Engineer: The target is the clathrin/coatomer adaptor adaptin-like N-terminal domain-containing protein from Methanobacterium, possibly just one domain of it: METYSSTPIDQMKLDKDLNGLVKVLQQSDEFLKKEAVRAMGQVGTPACIKYLEKALKDEYPSVRAVALQSIGTLGSHDENTIPEDRIKENIVNLLHDKNWTVRYAAVESLSLLYGEESLDDITPFLLDENPHVKEAVFQAMDNFRKEK

The starting binder is a nanobody, numbered sequentially along its chain: EVQLLESGGGLVQPGGSLRLSCAASGRTSNIFLMGWFRQAPGKGREFVATILVENGPTYYGDSVKGRFTISRDNSKNTAYLQMNSLRAEDTAVYYCAALVLESRRRNIPDSTDYWGQGTQVTVSS

Folding the sequences together gives this model.
């Protein structure tokens, strides 16, 4: 019996098959979209950026949240470049998402991408109604303090 | 157990100025930040400005940067919002907010937020 499990998305990730991941993202299934978006962040090439940015506007909050996480991770690597103005604007807008998991991911993504400069954008969310979003801002502030 | 009282709202012409005040009373010793938010009719609450109590760092929403200034008088537990170059789109109810740290556990402090009743600012068209 095989002890490993693979899915088409897992194989596309290993092969860095962006075209395959894009086709999965075009499906309407929430689960598959989310997994494709996560895989794009893990593939980590600059070509993924435009598809991750599009996923920020997906109908499913879970897809938007994973897109934020993937952009934050991808853009924090030295070898990747994200166009800052447009992407920052999109992430800042998602700080106001009605779903708290999206707001949470936006805080984390901004802190990863912009460091202490993100405080201009995220500090108001210390007053967020959801305690997890508040905690994300406190954690970012604490992380910046520790690096000093 | 913290009360916030806003004042200074009113009617003003475009290009004019107003200064809002927010006086905090009650158990004010653990206030971590004070800030201003606004809500125009039919819109969600919008961030305007915050000030951290300890060292006074300030942060502003993009729509008010360069026009509004938040400050604080530590001796009076009062935050101020100086609003200059006012525009019709600044018309809103302005709410003062304060974040109070209740306790600290392993870098994750417990907090409580308090809100004022709001003060109307109207910029005439």
């Amino acid at each position: 019996m095989e002890t490993y499990s693979s899915t088409p998305i897992d194989q596309m990730k290993l092969d860095k098959d962006l075209n395959g991941l894009v086709k999965v993202l075009q499906q309407s299934d929430e689960f598959l979209k989310k997994e494709a978006v996560r895989a794009m962040g893990q593939v980590g090439t600059p070509a993924c950026i435009k598809y991750l940015e599009k996923a920020l506007k997906d109908e499913y909050p879970s897809v938007r949240a994973v897109a934020l996480q993937s952009i934050g991770t991808l853009g924090s690597h030295d070898e990747n470049t994200i166009p800052e103005d447009r992407i920052k604007e999109n992430i800042v807008n998602l700080l106001h998402d009605k779903n708290w998991t999206v707001r949470y991911a936006a805080v984390e993504s901004l802190s990863l991408l912009y460091g202490e400069e993100s405080l201009d954008d995220i500090t108001p969310f210390l007053l967020d109604e959801n305690p997890h979003v508040k905690e994300a801002v406190f954690q970012a502030m604490d992380n910046f303090r520790k690096e000093k | 157990e913290v009360q916030l009282l806003e004042s200074g709202g009113g009617l003003v012409q475009p290009g004019g100025s107003l200064r809002l005040s927010c006086a905090a009373s009650g158990r004010t010793s653990n206030i971590f930040l004070m800030g201003w938010f606004r809500q125009a009719p039919g819109k969600g609450r919008e961030f305007v400005a915050t000030i951290l109590v300890e060292n006074g760092p300030t942060y502003y929403g993009d729509s008010v940067k360069g026009r509004f200034t938040i400050s604080r008088d530590n001796s009076k537990n009062t935050a101020y919002l100086q609003m200059n170059s006012l525009r019709a789109e600044d018309t809103a109810v302005y709410y003062c907010a304060a974040l109070v740290l209740e306790s600290r556990r392993r870098n994750i402090p417990d907090s409580t937020d308090y809100w004022g009743q709001g003060t109307q600012v109207t910029v005439s068209s």

Analyst: All structures and effects here come from computation, not from experiment.

Engineer: Assume A97Q is introduced in the binder's CDR3. Is binding predicted to drop?

Analyst: Yes, it's predicted to drop. Ala97 only grazes the target's Leu127, and the glutamine mutant has no reliable pose. A longer, polar side chain may fit poorly beside that leucine. Alanine stays.

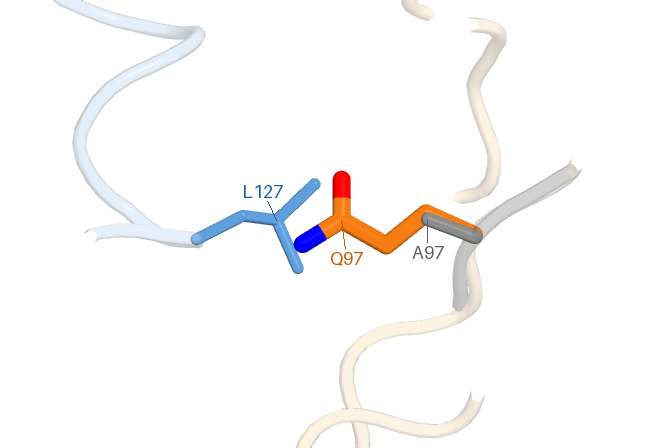
A97Q overlaid on the earlier design's pose near Leu127, with the old side chain gray, the new one orange and target residues blue. These views use one predicted model apiece and draw its polar contacts as dashes; the text goes by what most predictions agree on, which may be fewer bonds.

Engineer: Does T50I, in CDR2, do anything to binding at all?

Analyst: Yes, it's predicted to strengthen it. Threonine hardly reaches the target's Thr123, whereas isoleucine packs against it. The added nonpolar bulk probably fills space against that helix, although the binder's Tyr59 loses contact with the target's Asp120. This becomes the best design so far.

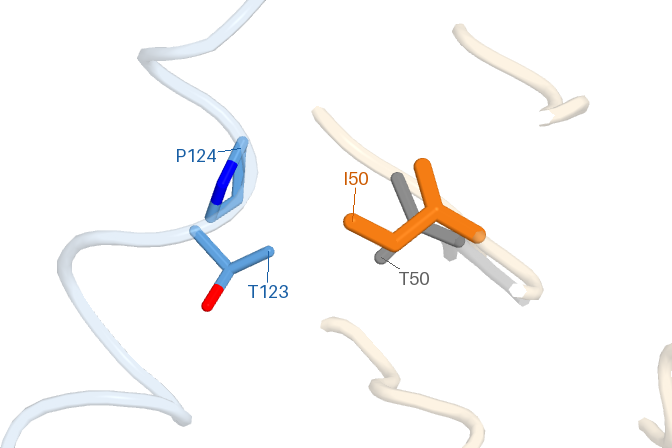
T50I with the target's Thr123 and Pro124.

Engineer: How would you characterise the impact of I108R, in CDR3, on the bound state?

Analyst: The modelled bound state is essentially unaltered. Both side chains lie against the target's Glu135, and arginine adds a salt bridge to it. The cost of shedding water and fixing a flexible side chain may cancel that attraction. The swap isn't kept.

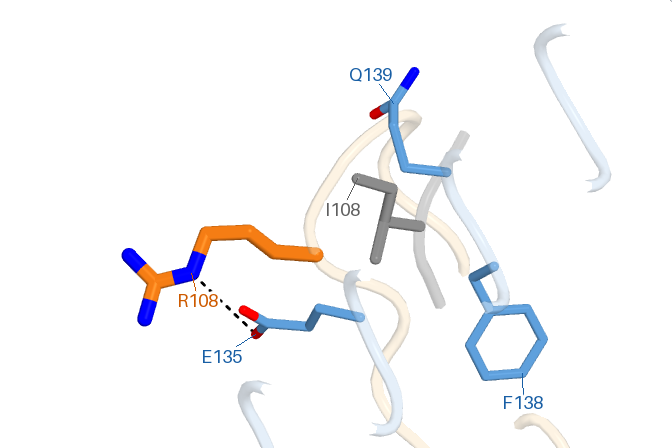
I108R with the target's Glu135, Phe138 and Gln139.

Engineer: Is Y59N in CDR2, together with I108L, an upgrade?

Analyst: No, a predicted downgrade, and we keep neither. Tyr59 rests on the target's Leu119 and Thr123, and Ile108 on Glu135, but the mutant can't be placed with confidence. Losing the broad aromatic ring is a plausible cause, though the two swaps can't be separated.

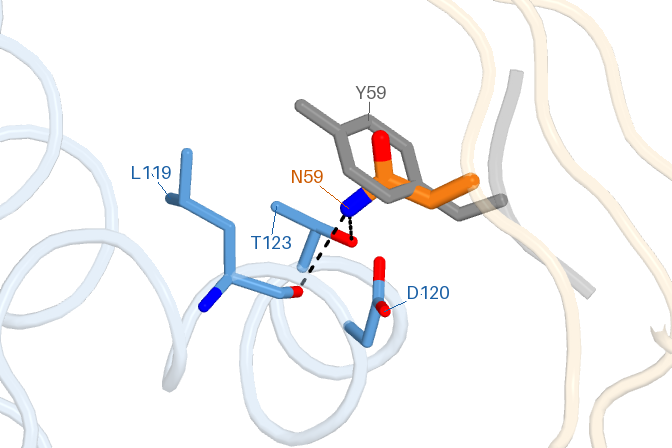
Y59N with the target's Leu119, Asp120 and Thr123.

Engineer: Does D113M, in CDR3, retain, exceed or fall short of the binding of the best design so far?

Analyst: It's predicted to fall short, so it's dropped. Asp113 touches the target's Leu127 and forms a salt bridge with Lys134. The mutant's pose is uncertain, but methionine offers lysine neither a charge nor a good hydrogen bond, which suggests this spot needs a polar partner.

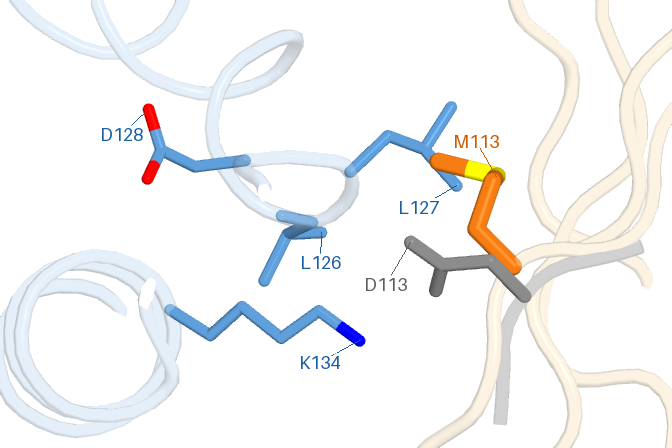
D113M overlaid on the earlier design's pose, with the target's Leu127 and Lys134.

Engineer: How would L99N with D113E, both in CDR3, change engagement with the target?

Analyst: They greatly weaken predicted engagement and are discarded. Leu99 sits against the target's Leu126 and Leu127, where asparagine would be a polar intruder. Glutamate keeps Asp113's charge but extends it farther. Either could be responsible, and no dependable pose emerges.

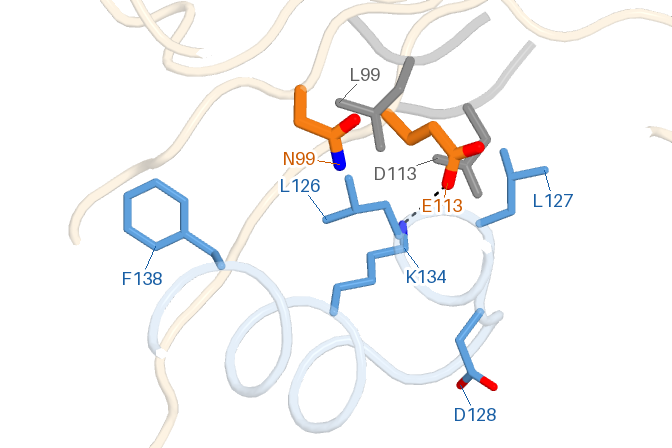
L99N and D113E with the target's Leu126, Leu127 and Lys134.

Engineer: Suppose we introduce D113N. Is binding expected to drop?

Analyst: No, it's expected to rise sharply. Asparagine still packs against the target's Leu127, trades the Lys134 salt bridge for a hydrogen bond, and adds another to Leu127's backbone. An amide can donate as well as accept hydrogen bonds, which probably explains its edge over aspartate and methionine. The binder's framework Lys65 also gains contact with the target's Asp120. The best design so far now carries T50I and D113N.

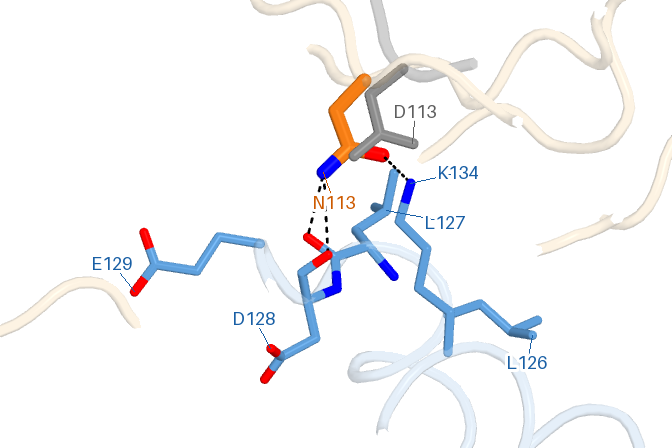
D113N with the target's Leu127, Asp128 and Lys134.

Engineer: Does L99K make any difference to binding?

Analyst: Yes, it weakens predicted binding severely, leaving no trustworthy pose. Lysine would bring a charge to where Leu99 meets the target's Leu126 and Leu127, and burying it there is probably costly. Leucine stays.

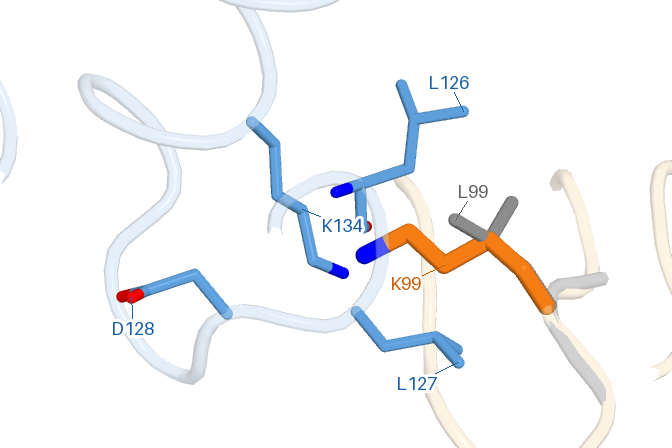
L99K overlaid on the earlier design's pose, with the target's Leu126 and Leu127.

Engineer: What is the impact on the bound state of L33F in CDR1 plus R106Y in CDR3?

Analyst: The computed bound state is strongly destabilised, so neither is kept. Phe33 meets the target's Leu126 and Leu127 just as Leu33 does, and position 106 has no stable contact before or after. The contacts don't explain this loss.

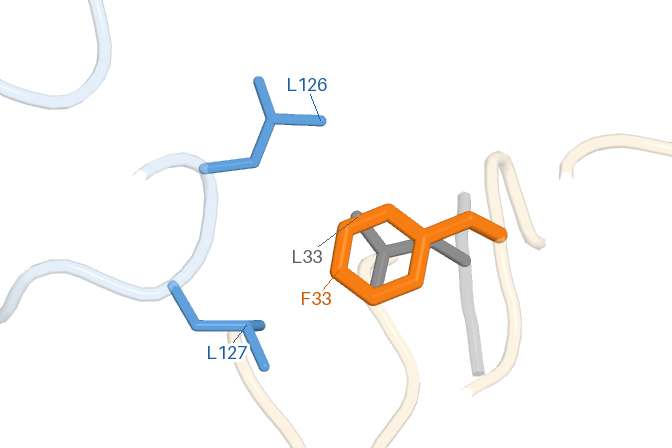
L33F with the target's Leu126 and Leu127.

Engineer: Is L99I with S111W, both in CDR3, an upgrade?

Analyst: No, a large predicted downgrade, and both are dropped. Ser111 hydrogen-bonds to the target's Lys134, including through the backbone, and tryptophan may be too bulky there. Isoleucine's earlier branch could also disturb the fit Leu99 has against Leu126 and Leu127. The pose is unreliable, and neither swap can be singled out.

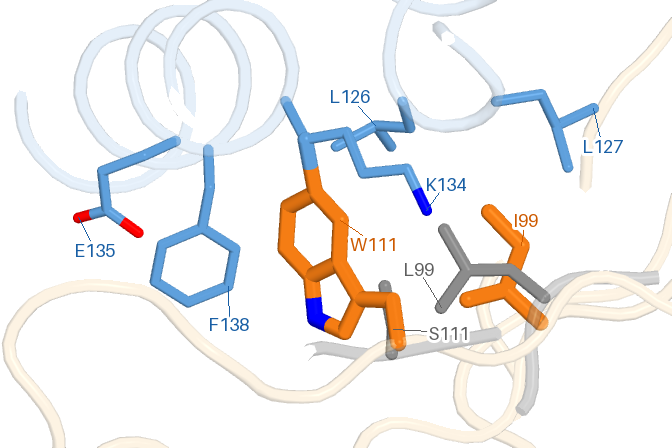
L99I and S111W with the target's Leu126, Leu127 and Lys134.

Engineer: Does L33I match, exceed or fall short of the best design so far?

Analyst: Its predicted binding falls short. Leu33 reaches both Leu126 and Leu127 on the target, while isoleucine reaches only Leu126. The two are equal in size, so shape seems to matter. We keep leucine.

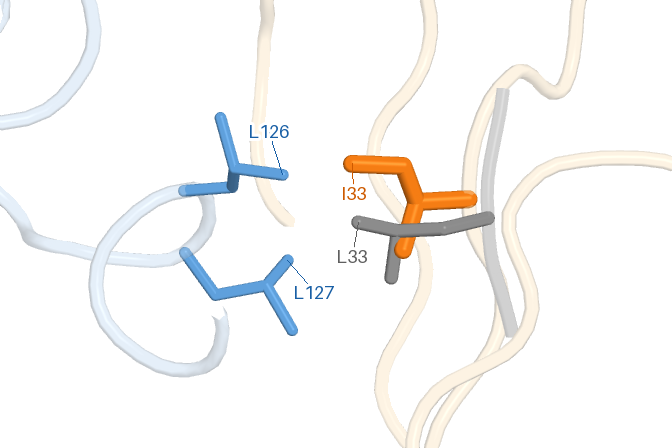
L33I with the target's Leu126 and Leu127.

Engineer: How would P109L, in CDR3, change engagement?

Analyst: It leaves modelled engagement about the same. Proline lies against the target's Glu135, and leucine keeps that contact while adding Pro131. The extra packing may only offset the loss of proline's rigidity. It isn't carried forward.

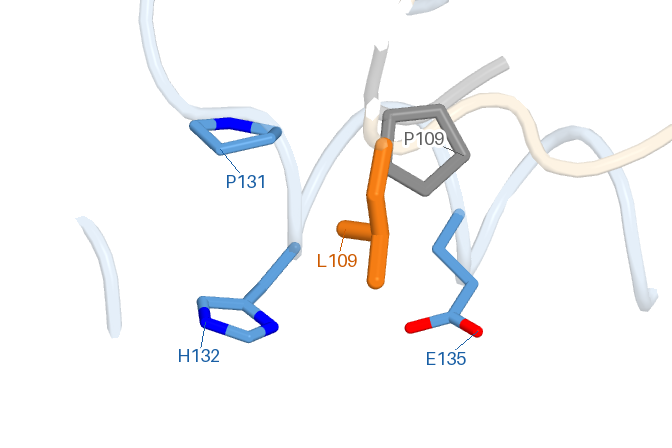
P109L with the target's Pro131, His132 and Glu135.

Engineer: Assume L99F is introduced. Is binding predicted to drop?

Analyst: Yes, it's predicted to drop steeply, and the mutant has no convincing pose. Phenylalanine is hydrophobic, but its rigid ring may not fit where leucine nestles against the target's Leu126 and Leu127. Leu99 remains.

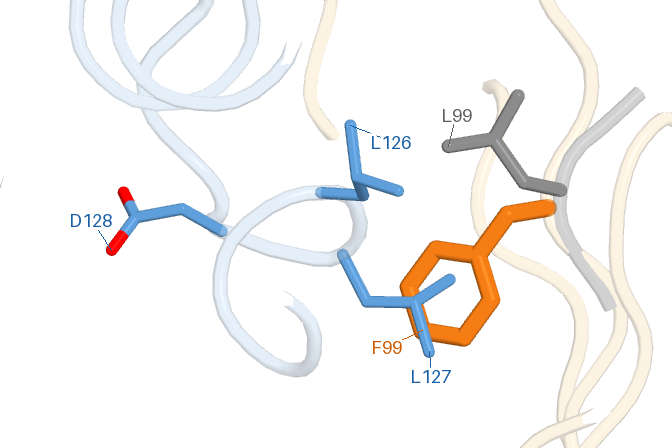
L99F overlaid on the earlier design's pose, with the target's Leu126 and Leu127.

Engineer: Does I108E with P109M do anything to binding?

Analyst: Yes, the pair strengthens predicted binding. Ile108 only brushes the target's Glu135 by now, and Glu108 makes no lasting contact. Met109 extends proline's Glu135 contact to Lys134 and Phe138, a different reach from leucine's. The binder's Arg104 gains a salt bridge to Glu135 and packing on Phe138, while its Leu99 gives up Leu127 and picks up Phe138. The loop seems to settle around that ring, though neither swap alone can be credited. Both join the best design so far.

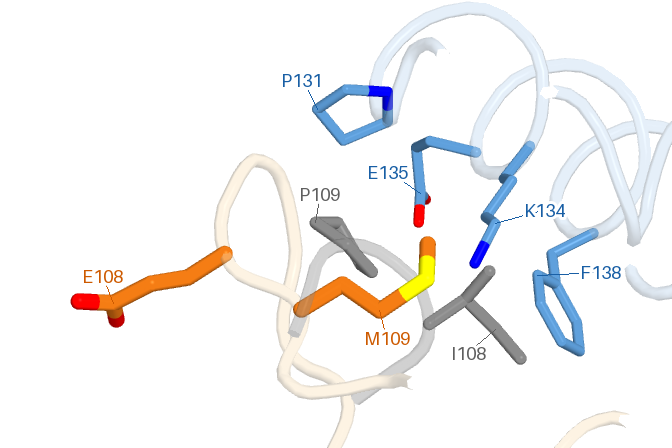
I108E and P109M with the target's Lys134, Glu135 and Phe138.

Engineer: How would you describe the impact of Y59F on the bound state?

Analyst: It's predicted to be about as stable as before. Both rings cover the target's Leu119, Asp120 and Thr123, so the hydroxyl appears dispensable. Tyrosine stays.

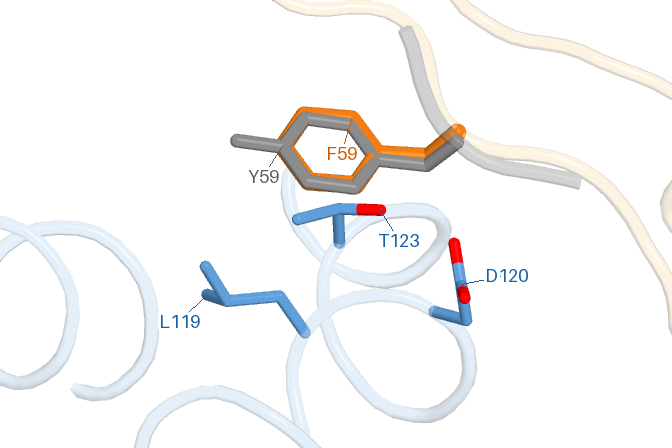
Y59F with the target's Leu119, Asp120 and Thr123.

Engineer: Is L99A an upgrade?

Analyst: No, a predicted downgrade, so it isn't kept. Leu99 packs against the target's Phe138, whereas alanine just skims Leu127. The binder's Leu101 also loses Phe138, and Asn113 loses its hydrogen bond to Lys134. New contacts, from Ile50 to the target's Pro124 and from Leu52 and Tyr59 to its Met141, don't make up for that. Leucine's bulk probably supports the surrounding loop.

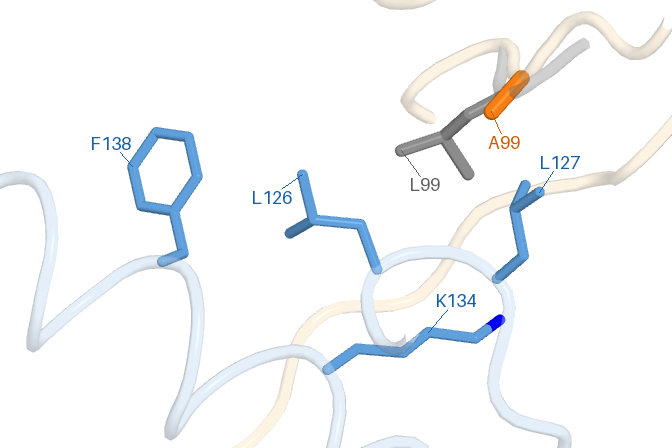
L99A with the target's Leu127, Lys134 and Phe138.

Engineer: Which design is best overall?

Analyst: The one with T50I, I108E, P109M and D113N, which has a confident modelled interface and is predicted to bind far better than the start: EVQLLESGGGLVQPGGSLRLSCAASGRTSNIFLMGWFRQAPGKGREFVAIILVENGPTYYGDSVKGRFTISRDNSKNTAYLQMNSLRAEDTAVYYCAALVLESRRRNEMDSTNYWGQGTQVTVSS

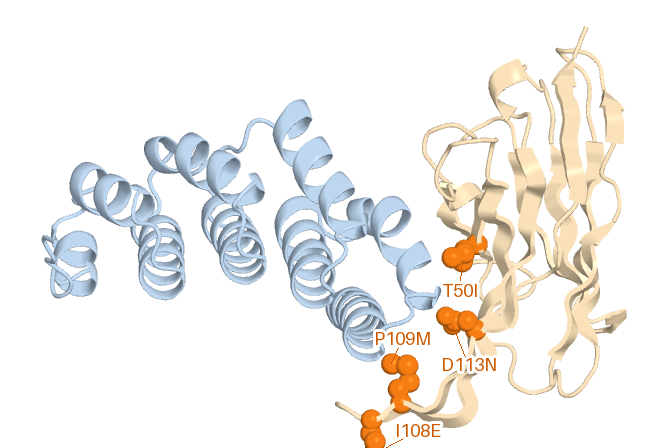
The whole final complex, with the target pale blue, the binder pale orange and side chains that differ from the start as orange spheres.

Engineer: What does this target want from a binder?

Analyst: The predictions favor close-fitting nonpolar cover for its helices. The binder's Leu33 covers the target's Leu126 and Leu127, while framework Phe37 and Phe47 meet Pro124. The target's Phe138 gathers the binder's Phe32, Leu99, Leu101, Arg104 and Met109. Either tyrosine or phenylalanine serves at binder position 59, and isoleucine is preferred to threonine at 50.

Around that core, they favor well-placed polar groups. The binder's Ser111 and Asn113 hydrogen-bond to the target's Lys134, with the amide also reaching Leu127's backbone. The binder's Arg104 pairs with Glu135 and Asp142, and its Lys65 with Asp120.

They disfavor charged, aromatic or tiny replacements for the binder's Leu99, isoleucine at 33, glutamine at 97 and methionine at 113. An extra salt bridge or contact alone, as with Arg108 or Leu109, need not improve predicted binding.